The target is a putative cellobiose-specific IIA component of a PTS system from Bacillota.

Target sequence: MDEKTVEQSMQLILHSGTGRSAVIEAIQVLAQDHDIEKARKSIEAAGQEIGKAHDIQTAMMSAECDGQPVEKSILLIHAQDHFMTSLAVRDMAKLMVDLYEDLKKG

Starting minibinder: NAERGFEQFLEFQRAFLRMIEEDFPGDFDEEADRLKREVERKLEAFERAIEAFAASGGMSDDAFDAAFDAAFDVMDTLVALARQVRRNR

This is the structural model for those sequences.
């Protein structure tokens, strides 16, 4: 696997993991503080870290479309799994905040 | 690291379940109680999946995927529980 693909895979893992941990911390703070707007702001900020991973994934897709194929490897597949799971955690966290808000208002 | 992230997520899911129970105790019908027990069972499975991932030295892709799937299974059931409690309010 070439050096660029290794670097991109490592950056995908880094930004996805950092963003996912930040989302989880925002939800833990919601459970402690019961502050819905603070949780939403924290999830949005964590989503910006995941956005850095998204930019890397987009760059890899663009290179493949331009005829510069990205070499597949177990490391790259693992990195893409980290990225996709970070998106899922973010989306589930947003849903949980919305559900908690609904429960509190009802 | 990924193990710490999973443990934090487990702690959050436990806190969320406790928050629902403490804040809405009168809203647990038979279906909500069933979903609560299912959440509890899935939380135990998630904890075991985290332990298996840790035992692999945090290096097994299969153990990582299993831990994430277990976390997702808990989340699905927590959502269902929250919605059931919401309907009972």
């Amino acid at each position: 696997m070439d050096e660029k693909t290794v670097e991109q895979s490592m950056q995908l893992i880094l930004h996805s993991g950092t963003g996912r941990s930040a989302v989880i911390e925002a939800i833990q703070v919601l459970a402690q503080d019961h502050d819905i707007e603070k949780a939403r702001k924290s999830i949005e900020a964590a989503g910006q870290e995941i956005g850095k991973a998204h930019d890397i994934q987009t760059a890899m897709m663009s290179a493949e479309c331009d005829g510069q194929p990205v070499e597949k490897s177990i490391l790259l597949i693992h990195a893409q799994d980290h990225f996709m799971t970070s998106l899922a955690v973010r989306d589930m966290a947003k849903l949980m905040v919305d559900l908690y808000e609904d429960l509190k208002k009802g | 690291n990924a193990e710490r992230g999973f443990e934090q997520f487990l702690e959050f899911q436990r806190a969320f379940l406790r928050m629902i129970e403490e804040d809405f105790p009168g809203d647990f019908d038979e279906e909500a109680d069933r979903l609560k027990r299912e959440v509890e069972r899935k939380l135990e499975a998630f904890e075991r999946a985290i332990e298996a991932f840790a035992a692999s030295g945090g290096m097994s892709d299969d153990a990582f995927d299993a831990a994430f799937d277990a976390a997702f299974d808990v989340m699905d059931t927590l959502v269902a529980l929250a919605r059931q409690v919401r309907r009972n309010r």

Every verdict on binding comes from a prediction of the interface, so structures and outcomes alike are computed rather than measured.

## Design 1: Q8E

After Q8E, the binder shows about the same predicted affinity as the starting design. Q8, on the binder's first helix, rests against target I24, and glutamate keeps that contact while also reaching target Q28. The two side chains are nearly the same shape, which may be why the charge matters little. The starting design remains the template, the best design so far, on which the next swap is made.

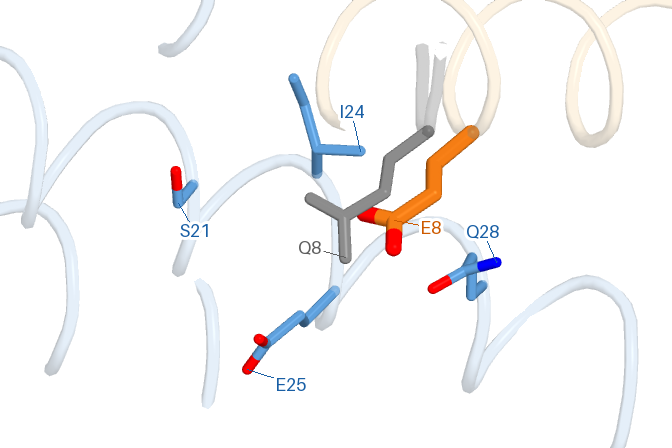
Q8E beside target I24 and Q28, with the old side chain in gray, the new one in orange and target residues in blue. Dashes in these pictures mark polar contacts in a single prediction; the text goes by what most predictions agree on, which may be fewer bonds.

## Design 2: F24Y

Variant F24Y is predicted to be a weaker binder than the template. F24 sits in a binder loop and lies against target L103 and K104. Tyrosine adds only a hydroxyl, yet the variant cannot be placed reliably on the target. The site may dislike a polar tip, but there are no new contacts to check that against, and F24 stays.

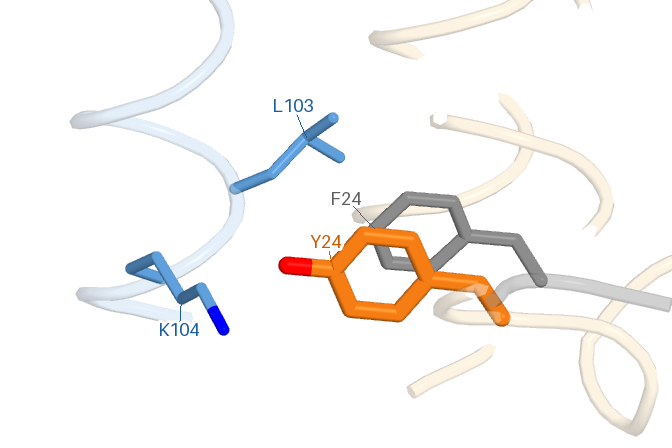
F24Y next to target L103 and K104.

## Design 3: A15L

As a result of A15L, predicted affinity increases. Alanine on the first helix only grazes target A31, whereas leucine settles against I27, Q28 and A31, probably filling space that a methyl group leaves empty. The binder's N-terminal end also engages: the N1 backbone hydrogen-bonds to target H82, A2 meets target D81, and F6 meets target T85. This design becomes the template.

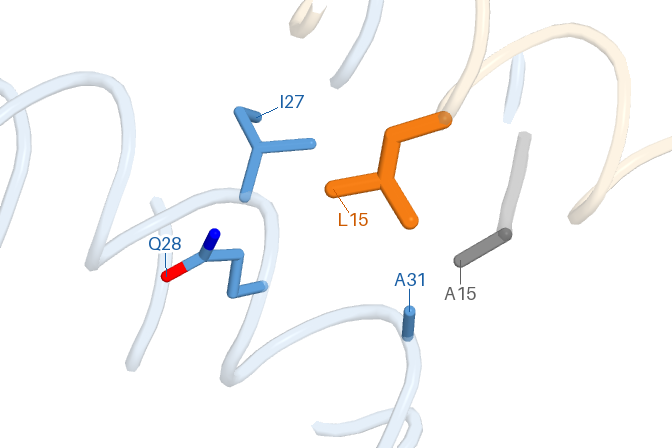
A15L with target I27, Q28 and A31.

## Design 4: Q13D

With Q13D installed, the binder is expected to be inferior to the template. Both side chains only brush target M96 from the first helix, so the local contacts do not explain the loss. Aspartate's poor fit to helices may contribute, and farther away binder R86 loses its salt bridge to target D102. Q13 is retained.

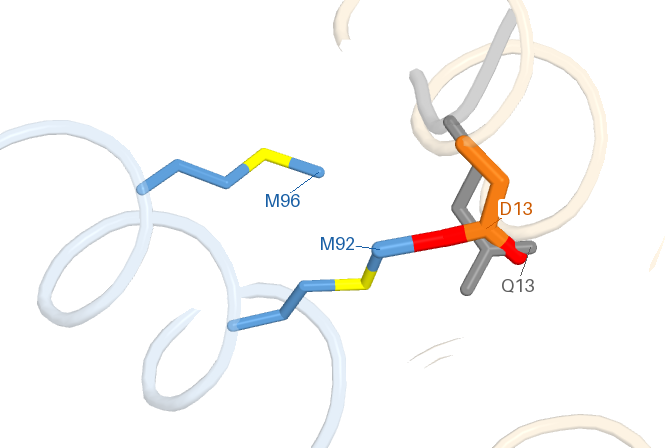
Q13D near target M92 and M96.

## Design 5: G5Q

Following G5Q, the binder is predicted to hold the target more weakly. G5, early in the first helix, lies just within reach of target R20 and T85. Glutamine leans on R20 and hydrogen-bonds to it and to the backbone of target G17. Binder F16 and M19 gain contacts too, but N1, A2 and F6 lose theirs with target H82, D81 and T85. The added bulk seems to displace this end of the helix, and the swap is dropped.

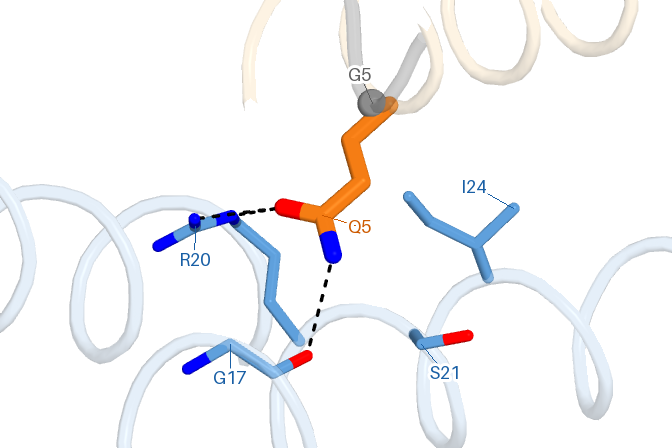
G5Q with target G17, R20, S21 and I24, the old binder laid onto the new pose.

## Design 6: M75I

After M75I, the binder shows a loss in computed affinity relative to the template. From the third helix, methionine stretches across target M92, L95 and M96, while isoleucine reaches only M92. It is also hydrophobic, but its shorter, branched shape probably cannot span this surface. The template keeps M75.

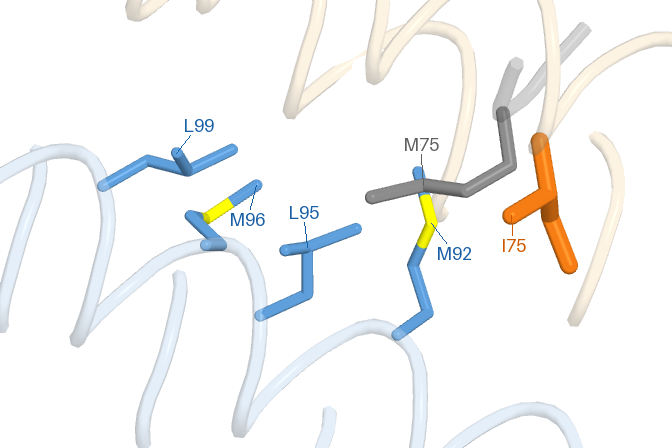
M75I facing target M92, L95 and M96.

## Design 7: F24L

Variant F24L is modelled as a severely compromised binder. In the template, this loop phenylalanine nestles against target Y100, L103 and K104, but the leucine variant has no dependable placement to compare. Taken with F24Y, this suggests that the site prefers a flat, wholly nonpolar ring. F24 stays.

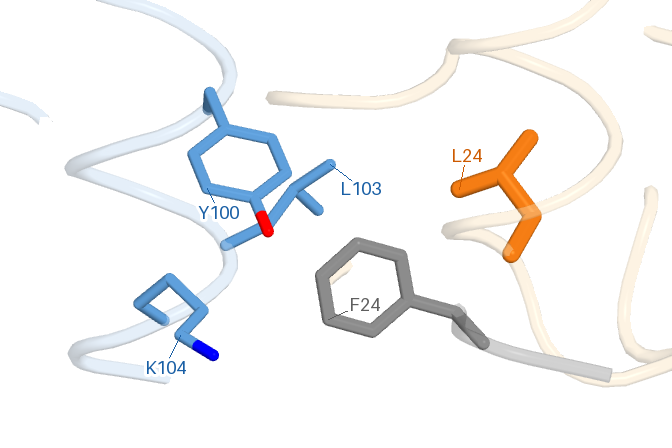
F24L alongside target Y100, L103 and K104.

## Design 8: L78D

As a result of L78D, predicted affinity falls steeply. L78, on the third helix, makes only glancing contact with target M96, and the variant's position on the target is uncertain. Losing so light a contact hardly accounts for the drop. More plausibly, a charge is costly beside this hydrophobic surface, or it disturbs the binder's own fold. The swap is discarded.

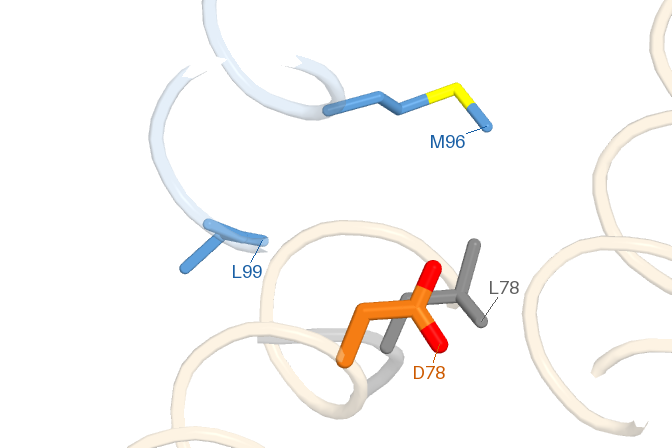
L78D near target M96 and L99.

## Design 9: R89K

With R89K installed, the binder proves inferior in the prediction. The C-terminal arginine hydrogen-bonds to the backbone of target L103 and lies against L103 and G106. Lysine keeps the bond and the G106 contact but gives up the packing against L103, perhaps for lack of the broad guanidinium group. Binder F9, L15 and F64 also lose contacts, and R89 is kept.

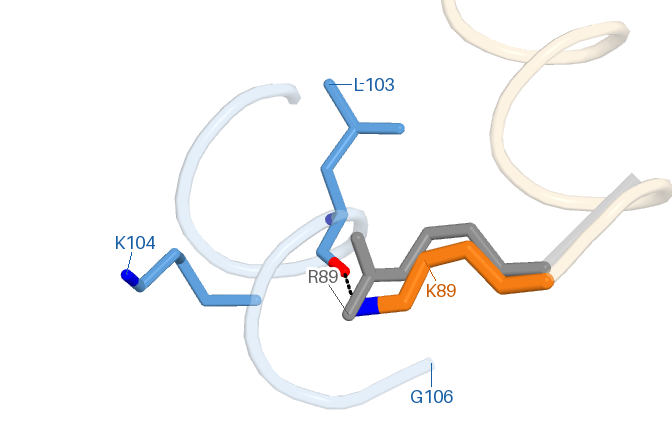
R89K with target L103, K104 and G106.

## Design 10: V79F

Following V79F, modelled binding is weaker. In the template, this third-helix valine only skims target L95 and L99, and phenylalanine presses on both. Binder F16, however, loses its own contact with L99, so the new ring may be crowding a neighbour out. The template is unchanged.

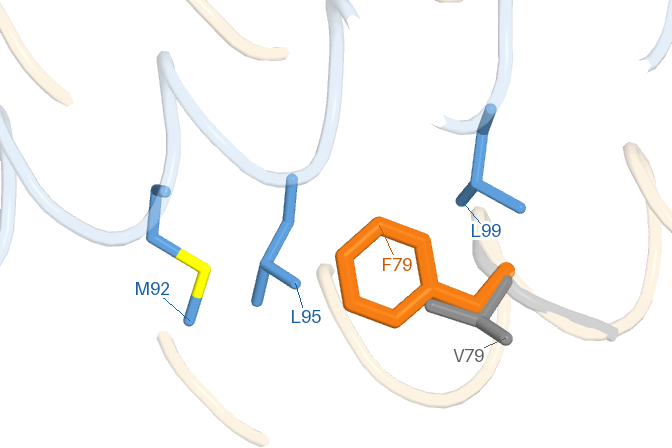
V79F opposite target M92, L95 and L99.

## Design 11: F68M

After F68M, the binder shows a large gain in predicted affinity over the template. Phenylalanine on the third helix sits against target M84 and A88, and methionine takes up M84 and T85. Elsewhere binder Q8 picks up target R20, while binder A2 leaves target D81 and binder D23 loses its hydrogen bond to target H34. These exchanges do not obviously explain so large a gain, though a flexible chain may let the helices seat better than a rigid ring does. The template now carries A15L/F68M.

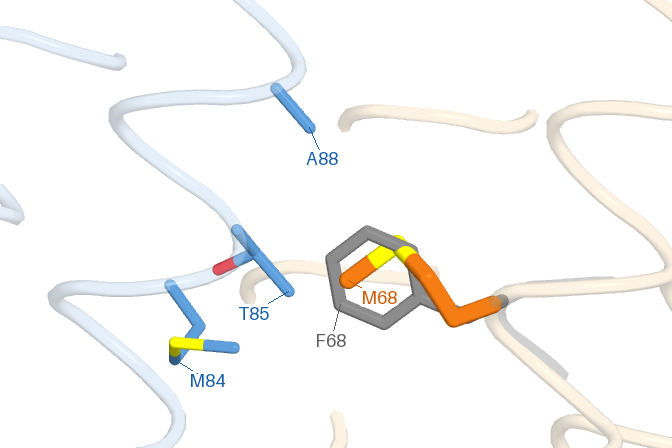
F68M against target M84, T85 and A88.

## Design 12: Q8W

Variant Q8W behaves as a much poorer binder in the prediction. In the current template, Q8 hydrogen-bonds to target R20 and S21 and rests on R20 and I24. Tryptophan retains only I24, and other contacts shift along both binding helices. Since glutamate is tolerated in the starting design, the position seems to suit a slender polar side chain better than a bulky ring. Q8 stays.

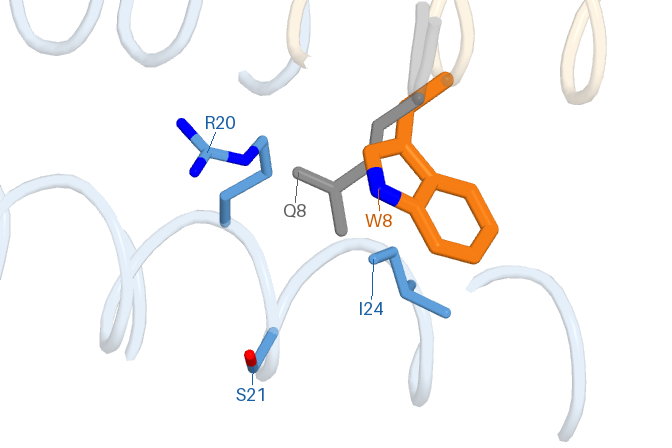
Q8W beside target R20, S21 and I24.

## Design 13: G5I

As a result of G5I, computed affinity decreases sharply. Isoleucine makes full contact with target R20, H82 and T85, which glycine hardly reaches. But binder Q8 loses its packing against R20 and its hydrogen bond to target S21, and binder L15 loses target Q28. Despite some gains elsewhere, the branched side chain appears to act as a wedge, and it is not carried forward.

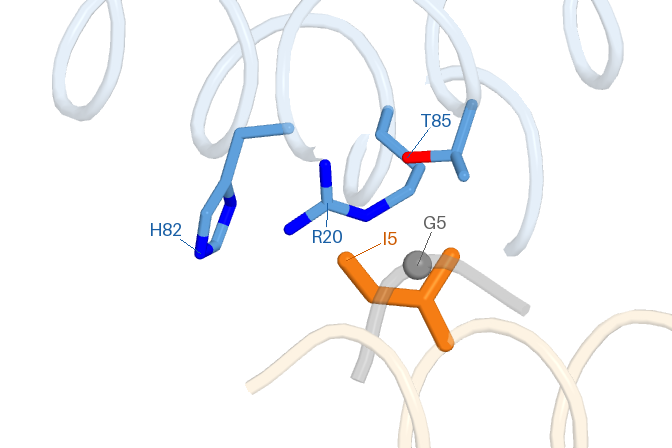
G5I among target R20, H82 and T85.

## Design 14: F12Y

With F12Y installed, the binder is predicted to be far inferior to the template. F12 projects from the first helix into a hydrophobic pocket formed by target I27, V89, M92, A93 and M96. Tyrosine lies against I24, V89, M92 and M96 and hydrogen-bonds to the backbones of V89 and A93. Those groups already have partners within the target helix, so the bonds probably repay little of the cost of burying a hydroxyl. Binder Q8 again loses interactions with target R20 and S21, and the swap is dropped.

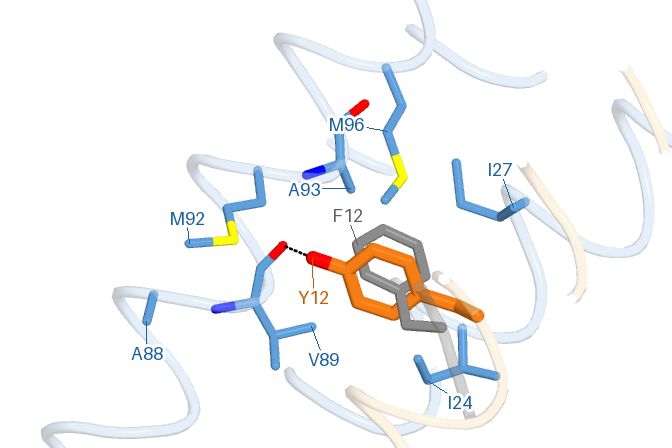
F12Y surrounded by target I24, I27, V89, M92, A93 and M96.

## Design 15: F12L

Following F12L, the binder is expected to bind much more strongly. Leucine keeps target I27 and M96, adds I24, and lets go of V89, M92 and A93, while binder M19 gains target I27. Read with F12Y, this suggests that an aromatic ring is oversized here and that a smaller nonpolar side chain lets the first helix lie more comfortably. The template becomes A15L/F68M/F12L.

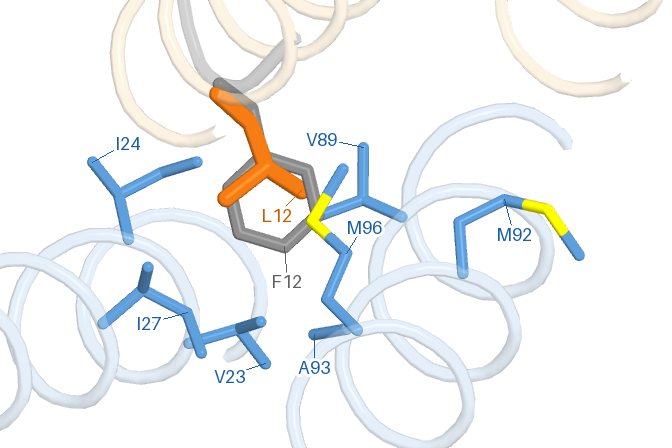
F12L with target I24, I27, V89, M92, A93 and M96.

## Design 16: N1S

After N1S, predicted affinity is on a par with the template. The binder's first residue hydrogen-bonds to target H82 through its backbone in both designs, which probably explains why the side chain makes little difference. The template keeps N1.

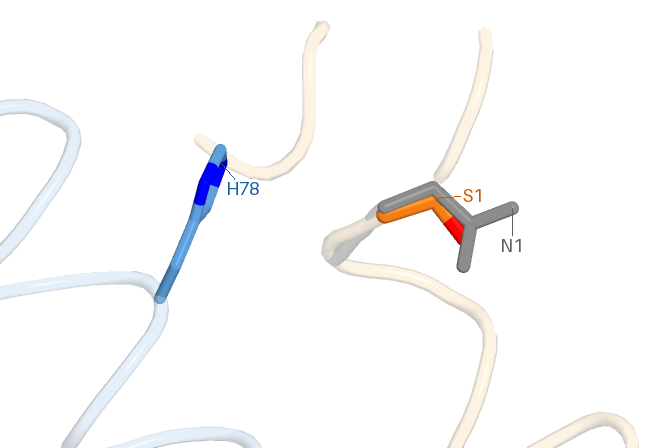
N1S near target H78.

## Design 17: M75K

Variant M75K is modelled as equivalent to the template. Lysine holds on to target M92 and L95 but not M96. Nearby, binder L12 gains M92 as binder F72 loses it, and binder V79 gains L95. Lysine's long, unbranched stem can apparently stand in for methionine where isoleucine cannot, perhaps with its charge turned toward water. M75 stays.

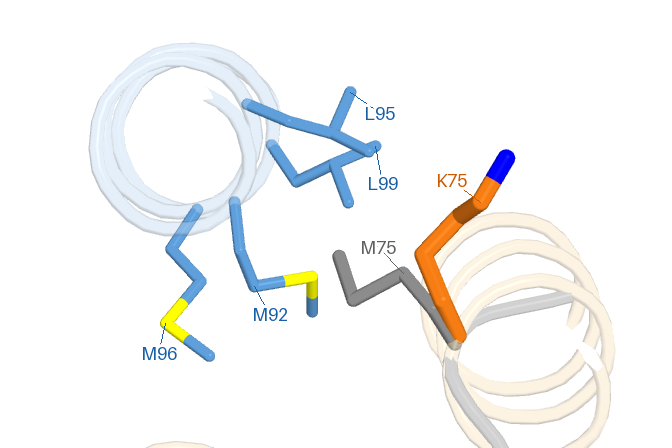
M75K facing target M92, L95 and M96.

## Design 18: F72N

As a result of F72N, predicted affinity holds roughly steady. F72 leans on target M92 from the third helix, whereas asparagine finds no lasting partner, and binder F64 picks up target T85. The ring looks dispensable, possibly because other binder residues also cover M92. The swap is not adopted.

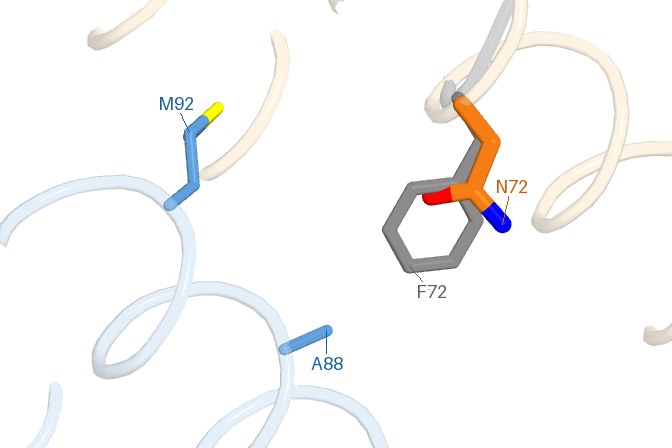
F72N beside target A88 and M92.

## Design 19: G5E

Following G5E, the binder is computed to bind more weakly. Where glycine makes only faint contact, glutamate fits against target R20, H82 and T85, forming a salt bridge to R20 and a hydrogen bond to H82. Meanwhile binder N1 loses its backbone bond to H82, A2 leaves target H78, and Q8 no longer rests on R20. As with glutamine and isoleucine, the new interactions seem not to repay the disturbance to neighbours, so G5 remains.

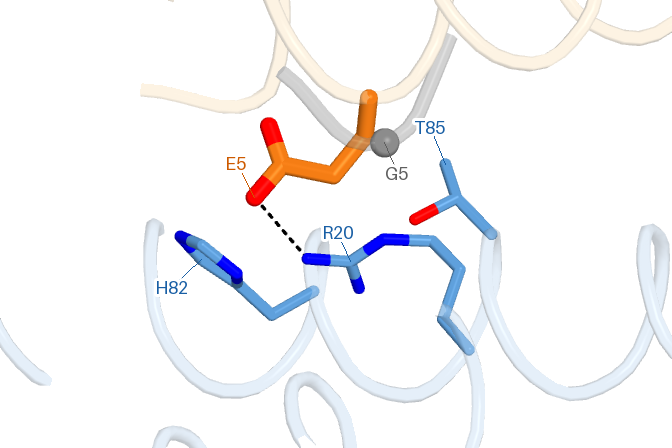
G5E among target R20, H82 and T85.

## The final design

The best design of the series is F12L/A15L/F68M, from design 15. It is predicted to bind far better than the start, and its interface is modelled with confidence.

Final sequence: NAERGFEQFLELQRLFLRMIEEDFPGDFDEEADRLKREVERKLEAFERAIEAFAASGGMSDDAFDAAMDAAFDVMDTLVALARQVRRNR

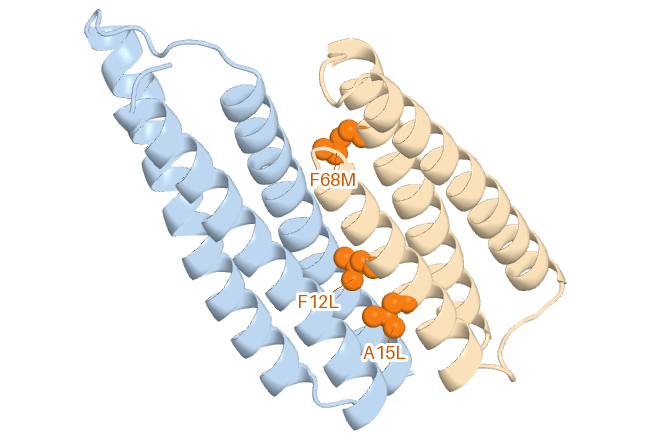
The final complex, with the target in pale blue, the binder in pale orange and the side chains of F12L/A15L/F68M as orange spheres.

## What this target wants from a binder

The predictions favor a well-fitted hydrophobic face laid along the target's helices. On the binder's first helix, that means leucine at 12 against target I24, I27 and M96, and leucine at 15 against target I27 and Q28, flanked by binder F9, F16 and M19. On the third helix, they favor methionine at 68, which in the final model lies against target T85 and A88, and a long, unbranched side chain at 75 across target M92 and L95. The ring at binder position 72 appears optional.

At one end of the interface, the predictions prefer glycine at binder position 5 and a slim polar residue at 8, where glutamine bonds to target R20 and S21. Position 1 works through its backbone and accepts asparagine or serine. At the other end, they prefer phenylalanine at binder position 24 against target Y100, L103 and K104, and arginine at 89, which joins binder R86 in holding the target's C-terminal stretch.

They disfavor the larger side chains tried at binder position 5, bulky aromatics at 8, 12, 68 and 79, tyrosine or leucine at 24, isoleucine at 75, lysine at 89, and aspartate at 13 or 78. A new contact, even a salt bridge, often fails to improve predicted binding when neighbouring residues lose their own contacts along the way.